Designing a nanobody against a bacterial iron-sulfur cluster assembly accessory protein

The target sequence, possibly a single domain of the protein, is: MNITLTDDAATRLRTLLENEGEDACIRIRETKIGAACKARIVLVLSIDEREDEDVEEEAGALPFVINSDLVDQYGEAFSVSLDGMKVPVVVAEG

The starting nanobody, 122 residues long, is: QVQLQESGGGSVQPGGSLTLSCAASGYTISKNIMGWFRQAPGKENEGVAAIWPSGGDTTYADSVKGRFTISRDNAKDTVYLRMNSLKPEDTAIYYCASLDFRRGDISGFKYWGQGTQVTVSS

Co-folded model of the target and the binder:
Amino acid sequence: MNITLTDDAATRLRTLLENEGEDACIRIRETKIGAACKARIVLVLSIDEREDEDVEEEAGALPFVINSDLVDQYGEAFSVSLDGMKVPVVVAEG
Amino acid sequence: QVQLQESGGGSVQPGGSLTLSCAASGYTISKNIMGWFRQAPGKENEGVAAIWPSGGDTTYADSVKGRFTISRDNAKDTVYLRMNSLKPEDTAIYYCASLDFRRGDISGFKYWGQGTQVTVSS
């Protein structure tokens, strides 16, 4: 897994993890957005703990995890940045 | 099931003020990141402000920082955007959106309102 992480996103994510336990990670996962018949699947970031089937990558001194099935689906390359209102976002590059 | 309804839009002169409200129904906002977005004609949707769950961290787009204030009233399941010193470039449809923080999510706004128009012109 290869995480491209902007400096401002690293700073924001580090602040968000500051009050979490030592086991906290940044998870890349799928979620469903929209109403039932118009729903779409997107990638999101979440604060979570490691699981047995995770692939792990350290970027900007932050632990990122993703389920191995998702790497098979989306590839190994991901970009993490902030949007215009400083909320973290993730995009698959693969 | 989940509905977000914006209100408080209207027309104002440059330098004026408005306060937008976003009422949630079928949904408790206290554990969610809430955001305001806007879309001007012919432009892409842009994030304006976000407010995080209890503990109250807020973030703003650089273009509105110091002029706009996001706040929430969890007892009423309502989010506010107080807009001061309005400029013509603030003219847009403003949308309320919710990010489902209950699973620890810190990205991906899931629920959206229908929007309210703000027009700033002399």

The site on the target combines a helix carrying Arg12 and Leu16, strands carrying Arg29, Leu45 and Ile47, and the stretch from Met85 to Pro88. The nanobody's CDR2 loop meets Arg12 with a salt bridge, while CDR3 makes backbone hydrogen bonds with Leu45 and Ile47.

Every structure and binding outcome here is computed by a model, and none is measured. Residues are numbered sequentially along each chain, not by an antibody scheme. All mutations are in the nanobody, and each mutant is compared with the parent sequence, the best design up to that point.

1. Ser107 to Leu and Phe109 to Trp are both in CDR3, where Ser107 rests on target Leu45 and Phe109 on target Met85 and Val87. The modelled interaction gets stronger, and this mutant becomes the parent sequence. The nanobody shifts, with Leu107 covering target Leu16 and Leu45 and taking over a backbone hydrogen bond from Ile106, while Trp109 lies on target Val87. Burying more hydrophobic surface may help, but neither mutation can be credited alone.

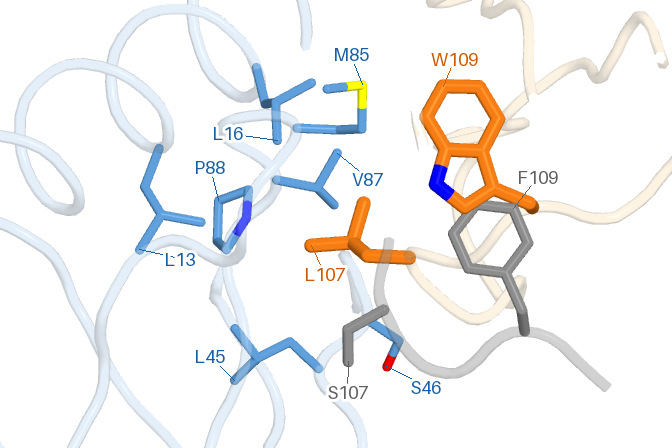
Ser107 to Leu and Phe109 to Trp near target Leu16, Leu45, Met85 and Val87, with old side chains gray, new ones orange and target residues blue. In every panel, a dashed line is a polar contact in that particular model; the description keeps to bonds found in a majority of the models.

2. Asp57 to Glu lengthens the CDR2 side chain paired with target Arg12, and Asp105 to Asn neutralizes a CDR3 residue that only grazes target Leu45, Ser46 and Ile47. Computed binding goes up, so both are kept. Glu57 preserves the salt bridge and Asn105 remains peripheral, leaving no clear explanation in the contacts.

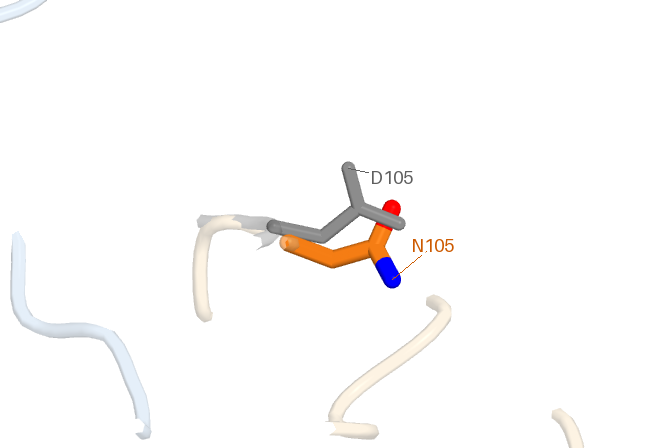
Asp105 to Asn, with no target residue near enough to be drawn.

3. Ile106 to Leu moves the branch point of a side chain that now sits against target Val44. The mutation is predicted to weaken binding and is dropped. Leu106 touches target Arg29 and Thr31 as well as Val44. In this pose its added neighbors are polar, and they may offer a leucine little.

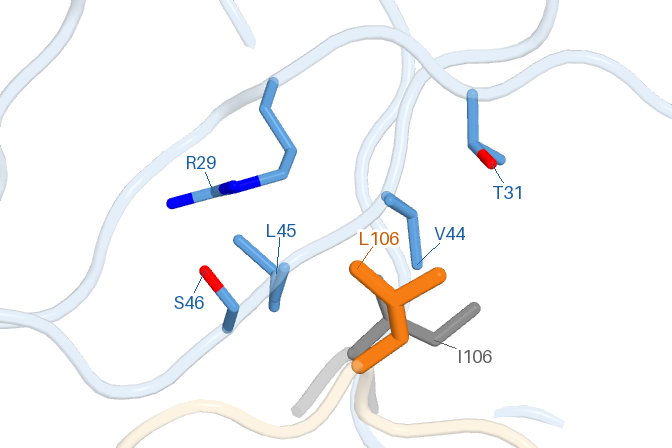
Ile106 to Leu beside target Arg29, Thr31 and Val44.

4. Asn105 to Asp restores a charge at the rim of the interface, and Ile106 to Phe puts a ring where isoleucine meets target Val44. This mutant is predicted to bind worse, and the parent sequence stands. Phe106 finds no partner beyond Val44, and Asp105 approaches target Arg29 without forming a salt bridge. Neither the bulk nor the charge appears to earn anything.

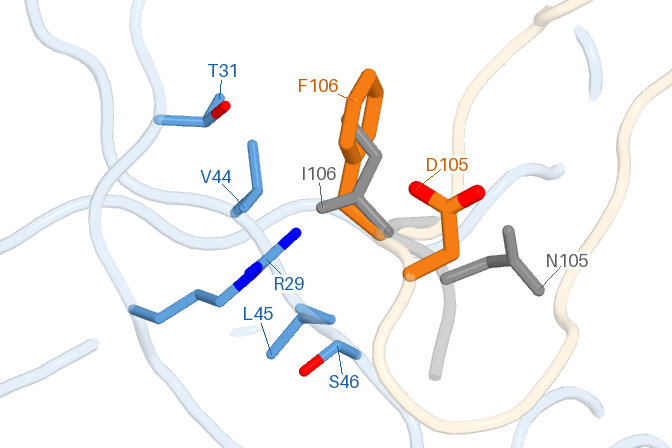
Asn105 to Asp and Ile106 to Phe near target Arg29, Val44, Leu45 and Ser46.

5. Arg102 to Lys alters a residue that brushes target Glu20, while Gly104 to Pro replaces one whose backbone hydrogen-bonds to target Ile47. The modelled interaction gets much weaker, and both are discarded. The model cannot place this mutant reliably. Proline is the likelier cause, since it restricts the backbone and has no amide hydrogen to donate, though it is not tested alone.

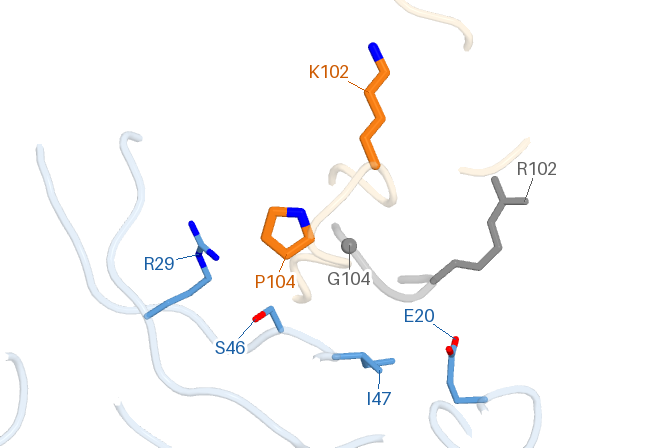
Arg102 to Lys and Gly104 to Pro, with target Glu20, Arg29, Ser46 and Ile47.

6. Phe101 to Leu shrinks a CDR3 side chain lying against target Leu16. The change is predicted to strengthen binding and enters the parent sequence. Leu101 keeps that contact, while Leu107 loses its own contact with Leu16. A compact aliphatic group may fit this helix surface more easily than a rigid ring.

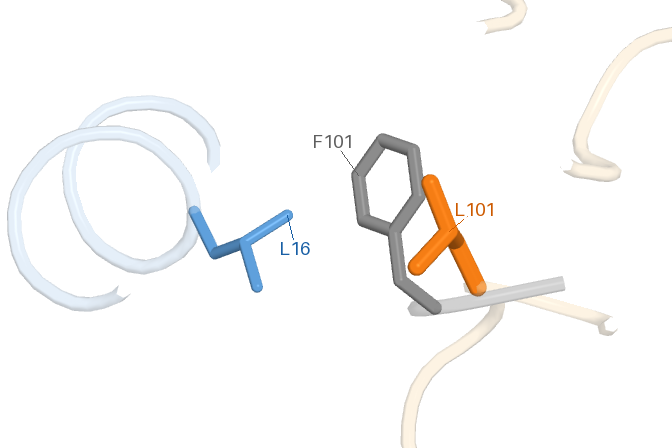
Phe101 to Leu next to target Leu16.

7. Asn105 to Leu makes a position skirting target Leu45 to Ile47 hydrophobic, and Trp109 to Leu removes the ring covering target Val87. Computed binding goes down sharply, so neither is kept. No dependable pose emerges. Losing the broad tryptophan surface or exposing a leucine to solvent could each be responsible.

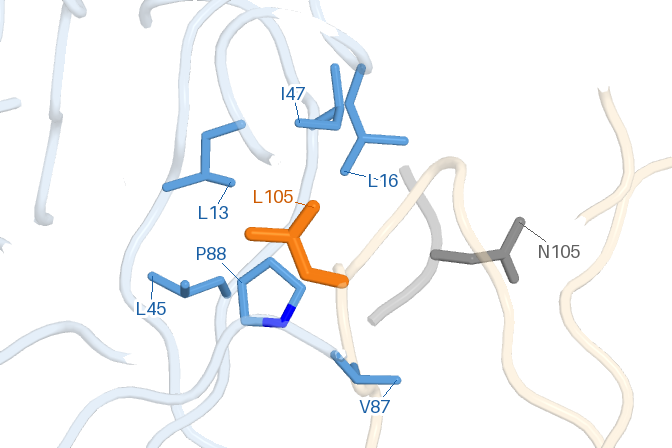
Asn105 to Leu, with the mutant laid onto the parent's pose near target Leu45 and Ile47.

8. Leu101 to Phe returns the ring to target Leu16, and Gly104 to Ser adds a side chain at the backbone link to target Ile47. The mutant is predicted to bind much worse and is set aside. Phe101 still touches Leu16, and Ser104 keeps the link while its backbone also bonds to target Arg29. Mutant 6 already counts against the phenylalanine, and serine may add strain where the loop prefers glycine's flexibility.

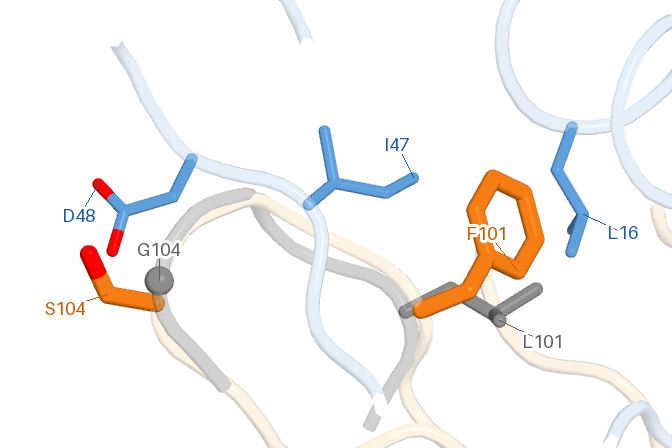
Leu101 to Phe and Gly104 to Ser near target Leu16, Ile47 and Asp48.

9. Ala50 to Tyr enlarges a CDR2 residue in contact with target Met85, and Asn105 to Tyr enlarges the one beside target Ser46 and Ile47. Together they are predicted to weaken binding greatly, leaving the parent sequence unchanged. Tyr50 reaches target Val87 as well as Met85, while Tyr105 hardly engages the target. A ring may crowd a space suited to alanine, although the two effects cannot be separated.

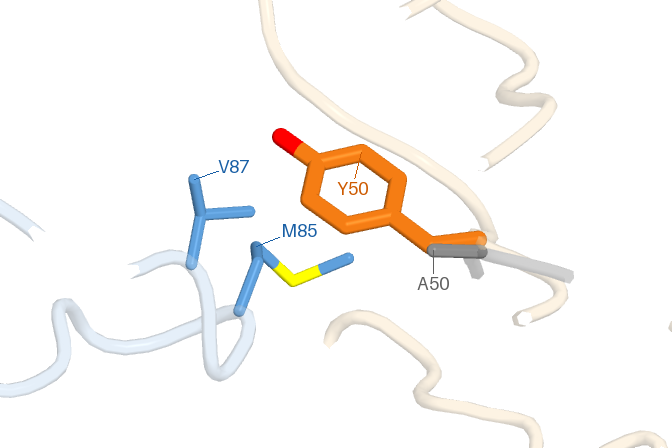
Ala50 to Tyr beside target Met85 and Val87.

10. Gly104 to Asp and Asn105 to Asp place two acids where CDR3 bonds to the backbone of target Ile47. The modelled interaction gets weaker, and the pair is dropped. Asp104 retains that bond and gains one from its backbone to target Arg29, but it lies close to target Asp48. Repulsion between these like charges may add to any cost of losing glycine.

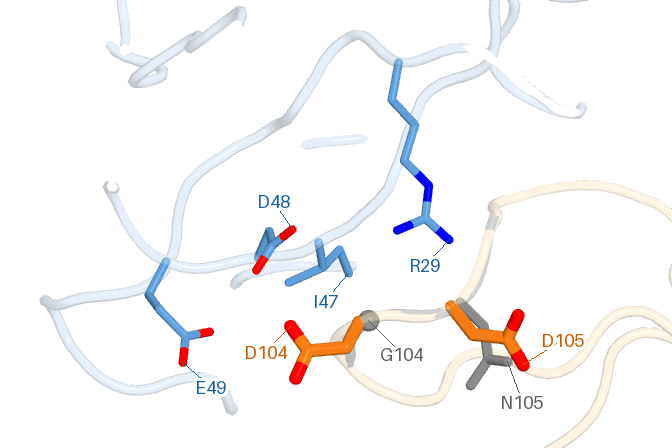
Gly104 to Asp and Asn105 to Asp near target Arg29, Ile47, Asp48 and Glu49.

11. Thr59 to Ala trims a CDR2 residue resting on target Met85 and Lys86, and Leu101 to Met changes the side chain on target Leu16. Computed binding goes down, so the parent sequence is retained. Both new residues keep the same partners. Alanine covers less surface and methionine is more flexible, but the contacts do not show which matters.

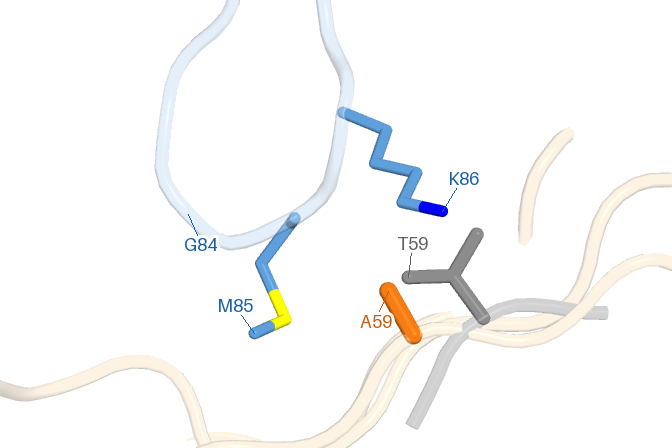
Thr59 to Ala near target Gly84, Met85 and Lys86.

12. Leu107 to Ser restores the starting residue at a position that lies on target Leu45 and pairs with its backbone. This mutant is predicted to bind better and becomes the parent sequence. Ser107 keeps the backbone pairing and adds a side-chain hydrogen bond to the Leu45 backbone. The pose shifts, bringing Ile106 onto target Leu16 and letting Asn105 bond to target Arg29, while Arg103 loses two salt bridges. A small hydroxyl seems to suit this strand edge, which hints that Trp109 supplied the gain in mutant 1.

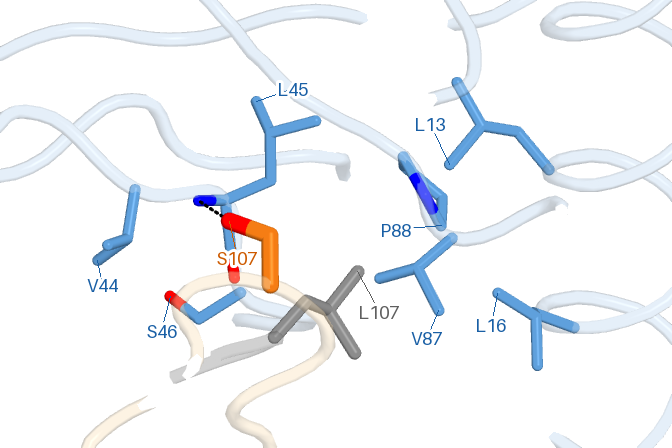
Leu107 to Ser among target Leu16, Leu45, Ser46 and Pro88.

13. Ile106 to Leu changes a residue now nestled against target Leu16 and Leu45 to Ile47, while Lys110 to Ile replaces a CDR3 residue lying on target Ile33. The modelled interaction gets far weaker, and the mutant is discarded. Leu106 extends to target Leu13 and Ile26, but Ile110 only skims target Thr31 to Gly34. Losing lysine's reach and charge may outweigh any improved packing at 106.

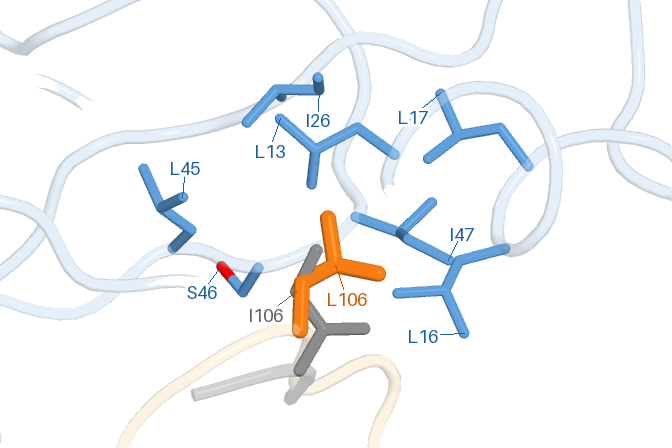
Ile106 to Leu among target Leu13, Leu16, Ile26, Leu45 and Ile47.

14. Leu99 to Met swaps a branched CDR3 side chain on target Val87 for an unbranched one. Computed binding goes down steeply, and leucine stays. Met99 touches the same valine, so the contacts do not account for so large a loss. Leucine's shape may help support the loop.

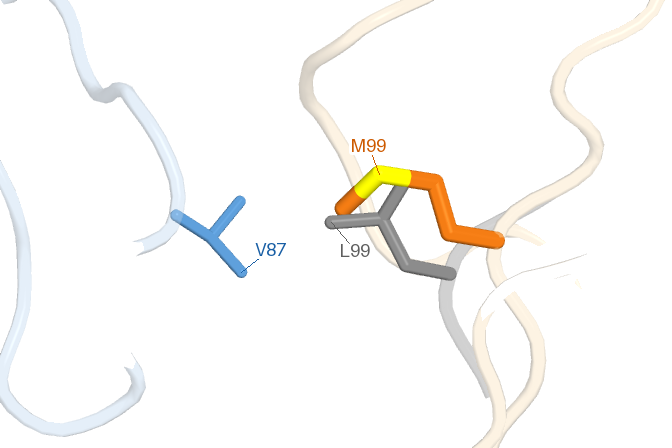
Leu99 to Met beside target Val87.

15. Arg102 to Ser shortens a residue with no lasting target contact, and Ile106 to Leu again alters the side chain against target Leu16 and Leu45 to Ile47. The pair is predicted to strengthen binding, and both are kept. Ser102 stays clear of the target, while Leu106 adds target Leu13, Leu17 and Ile26 to its partners. Leucine plausibly fills a hydrophobic pocket that it does not reach in the pose of mutant 3. However, similar packing accompanies a large loss in mutant 13, so the accompanying mutation matters and Leu106 cannot take sole credit.

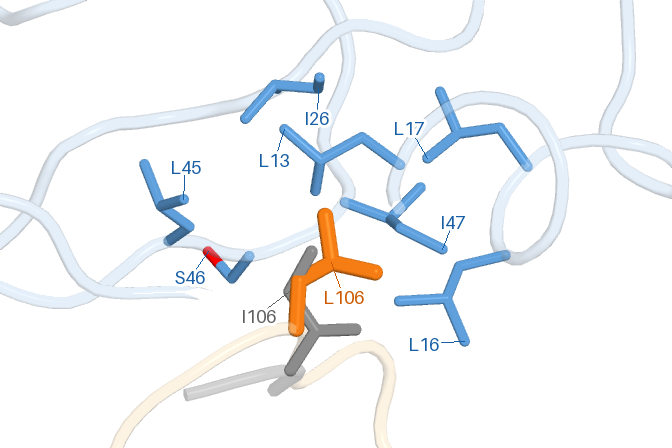
Ile106 to Leu with target Leu13, Leu16, Leu17, Ile26, Leu45 and Ile47.

16. Thr59 to Trp puts a large ring where threonine meets target Met85 and Lys86. The mutant is predicted to bind far worse and is not kept. Trp59 keeps both partners and adds target Gly84, while nanobody Phe37 and Trp109 come into contact with Met85. More contact need not mean a better fit, and the ring may be too bulky for this target loop.

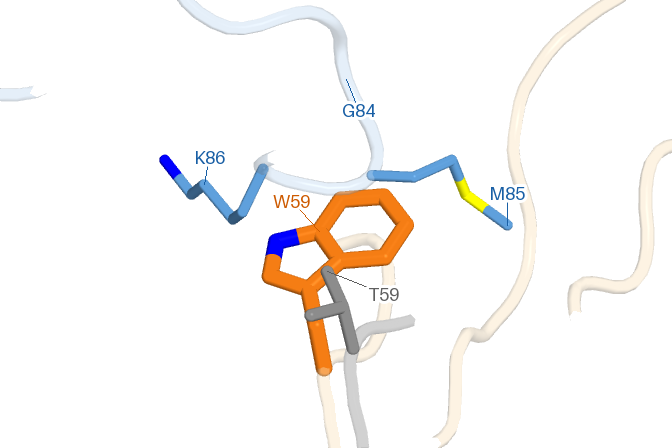
Thr59 to Trp against target Gly84, Met85 and Lys86.

The best design overall is mutant 15, which has a confidently modelled interface and is predicted to bind far better than the starting nanobody. It carries Asp57 to Glu, Phe101 to Leu, Arg102 to Ser, Asp105 to Asn, Ile106 to Leu and Phe109 to Trp.

Its sequence is: QVQLQESGGGSVQPGGSLTLSCAASGYTISKNIMGWFRQAPGKENEGVAAIWPSGGETTYADSVKGRFTISRDNAKDTVYLRMNSLKPEDTAIYYCASLDLSRGNLSGWKYWGQGTQVTVSS

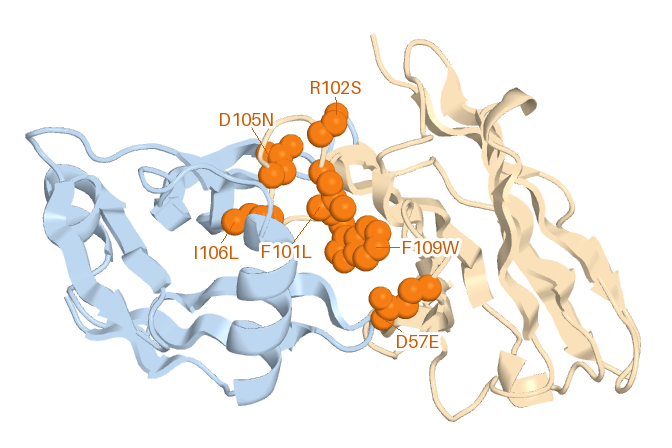
The final complex, with the target pale blue, the nanobody pale orange and side chains that differ from the start as orange spheres.

For this target, the predictions favor a CDR3 that pairs with the backbone of target Leu45 and Ile47, using glycine at 104 and serine at 107. Between them, an aliphatic residue at 106 fills the pocket lined by target Leu13, Leu16, Leu17 and Ile26, with Leu101 also covering Leu16. The favored design sets Trp109 on target Val87 and Ala50 and Thr59 against target Met85, and it keeps Leu99. Its polar contacts join Glu57 to target Arg12, Asn105 to target Arg29, Trp109 to target Asp83 and Lys110 to target Thr31.

The predictions argue against tryptophan at 59, methionine at 99 and phenylalanine at 101. With less certainty, because these mutations come in pairs, they also disfavor replacing Gly104, Trp109 or Lys110, putting an acid or a large hydrophobic group at 105, and adding a ring at 50 or 106.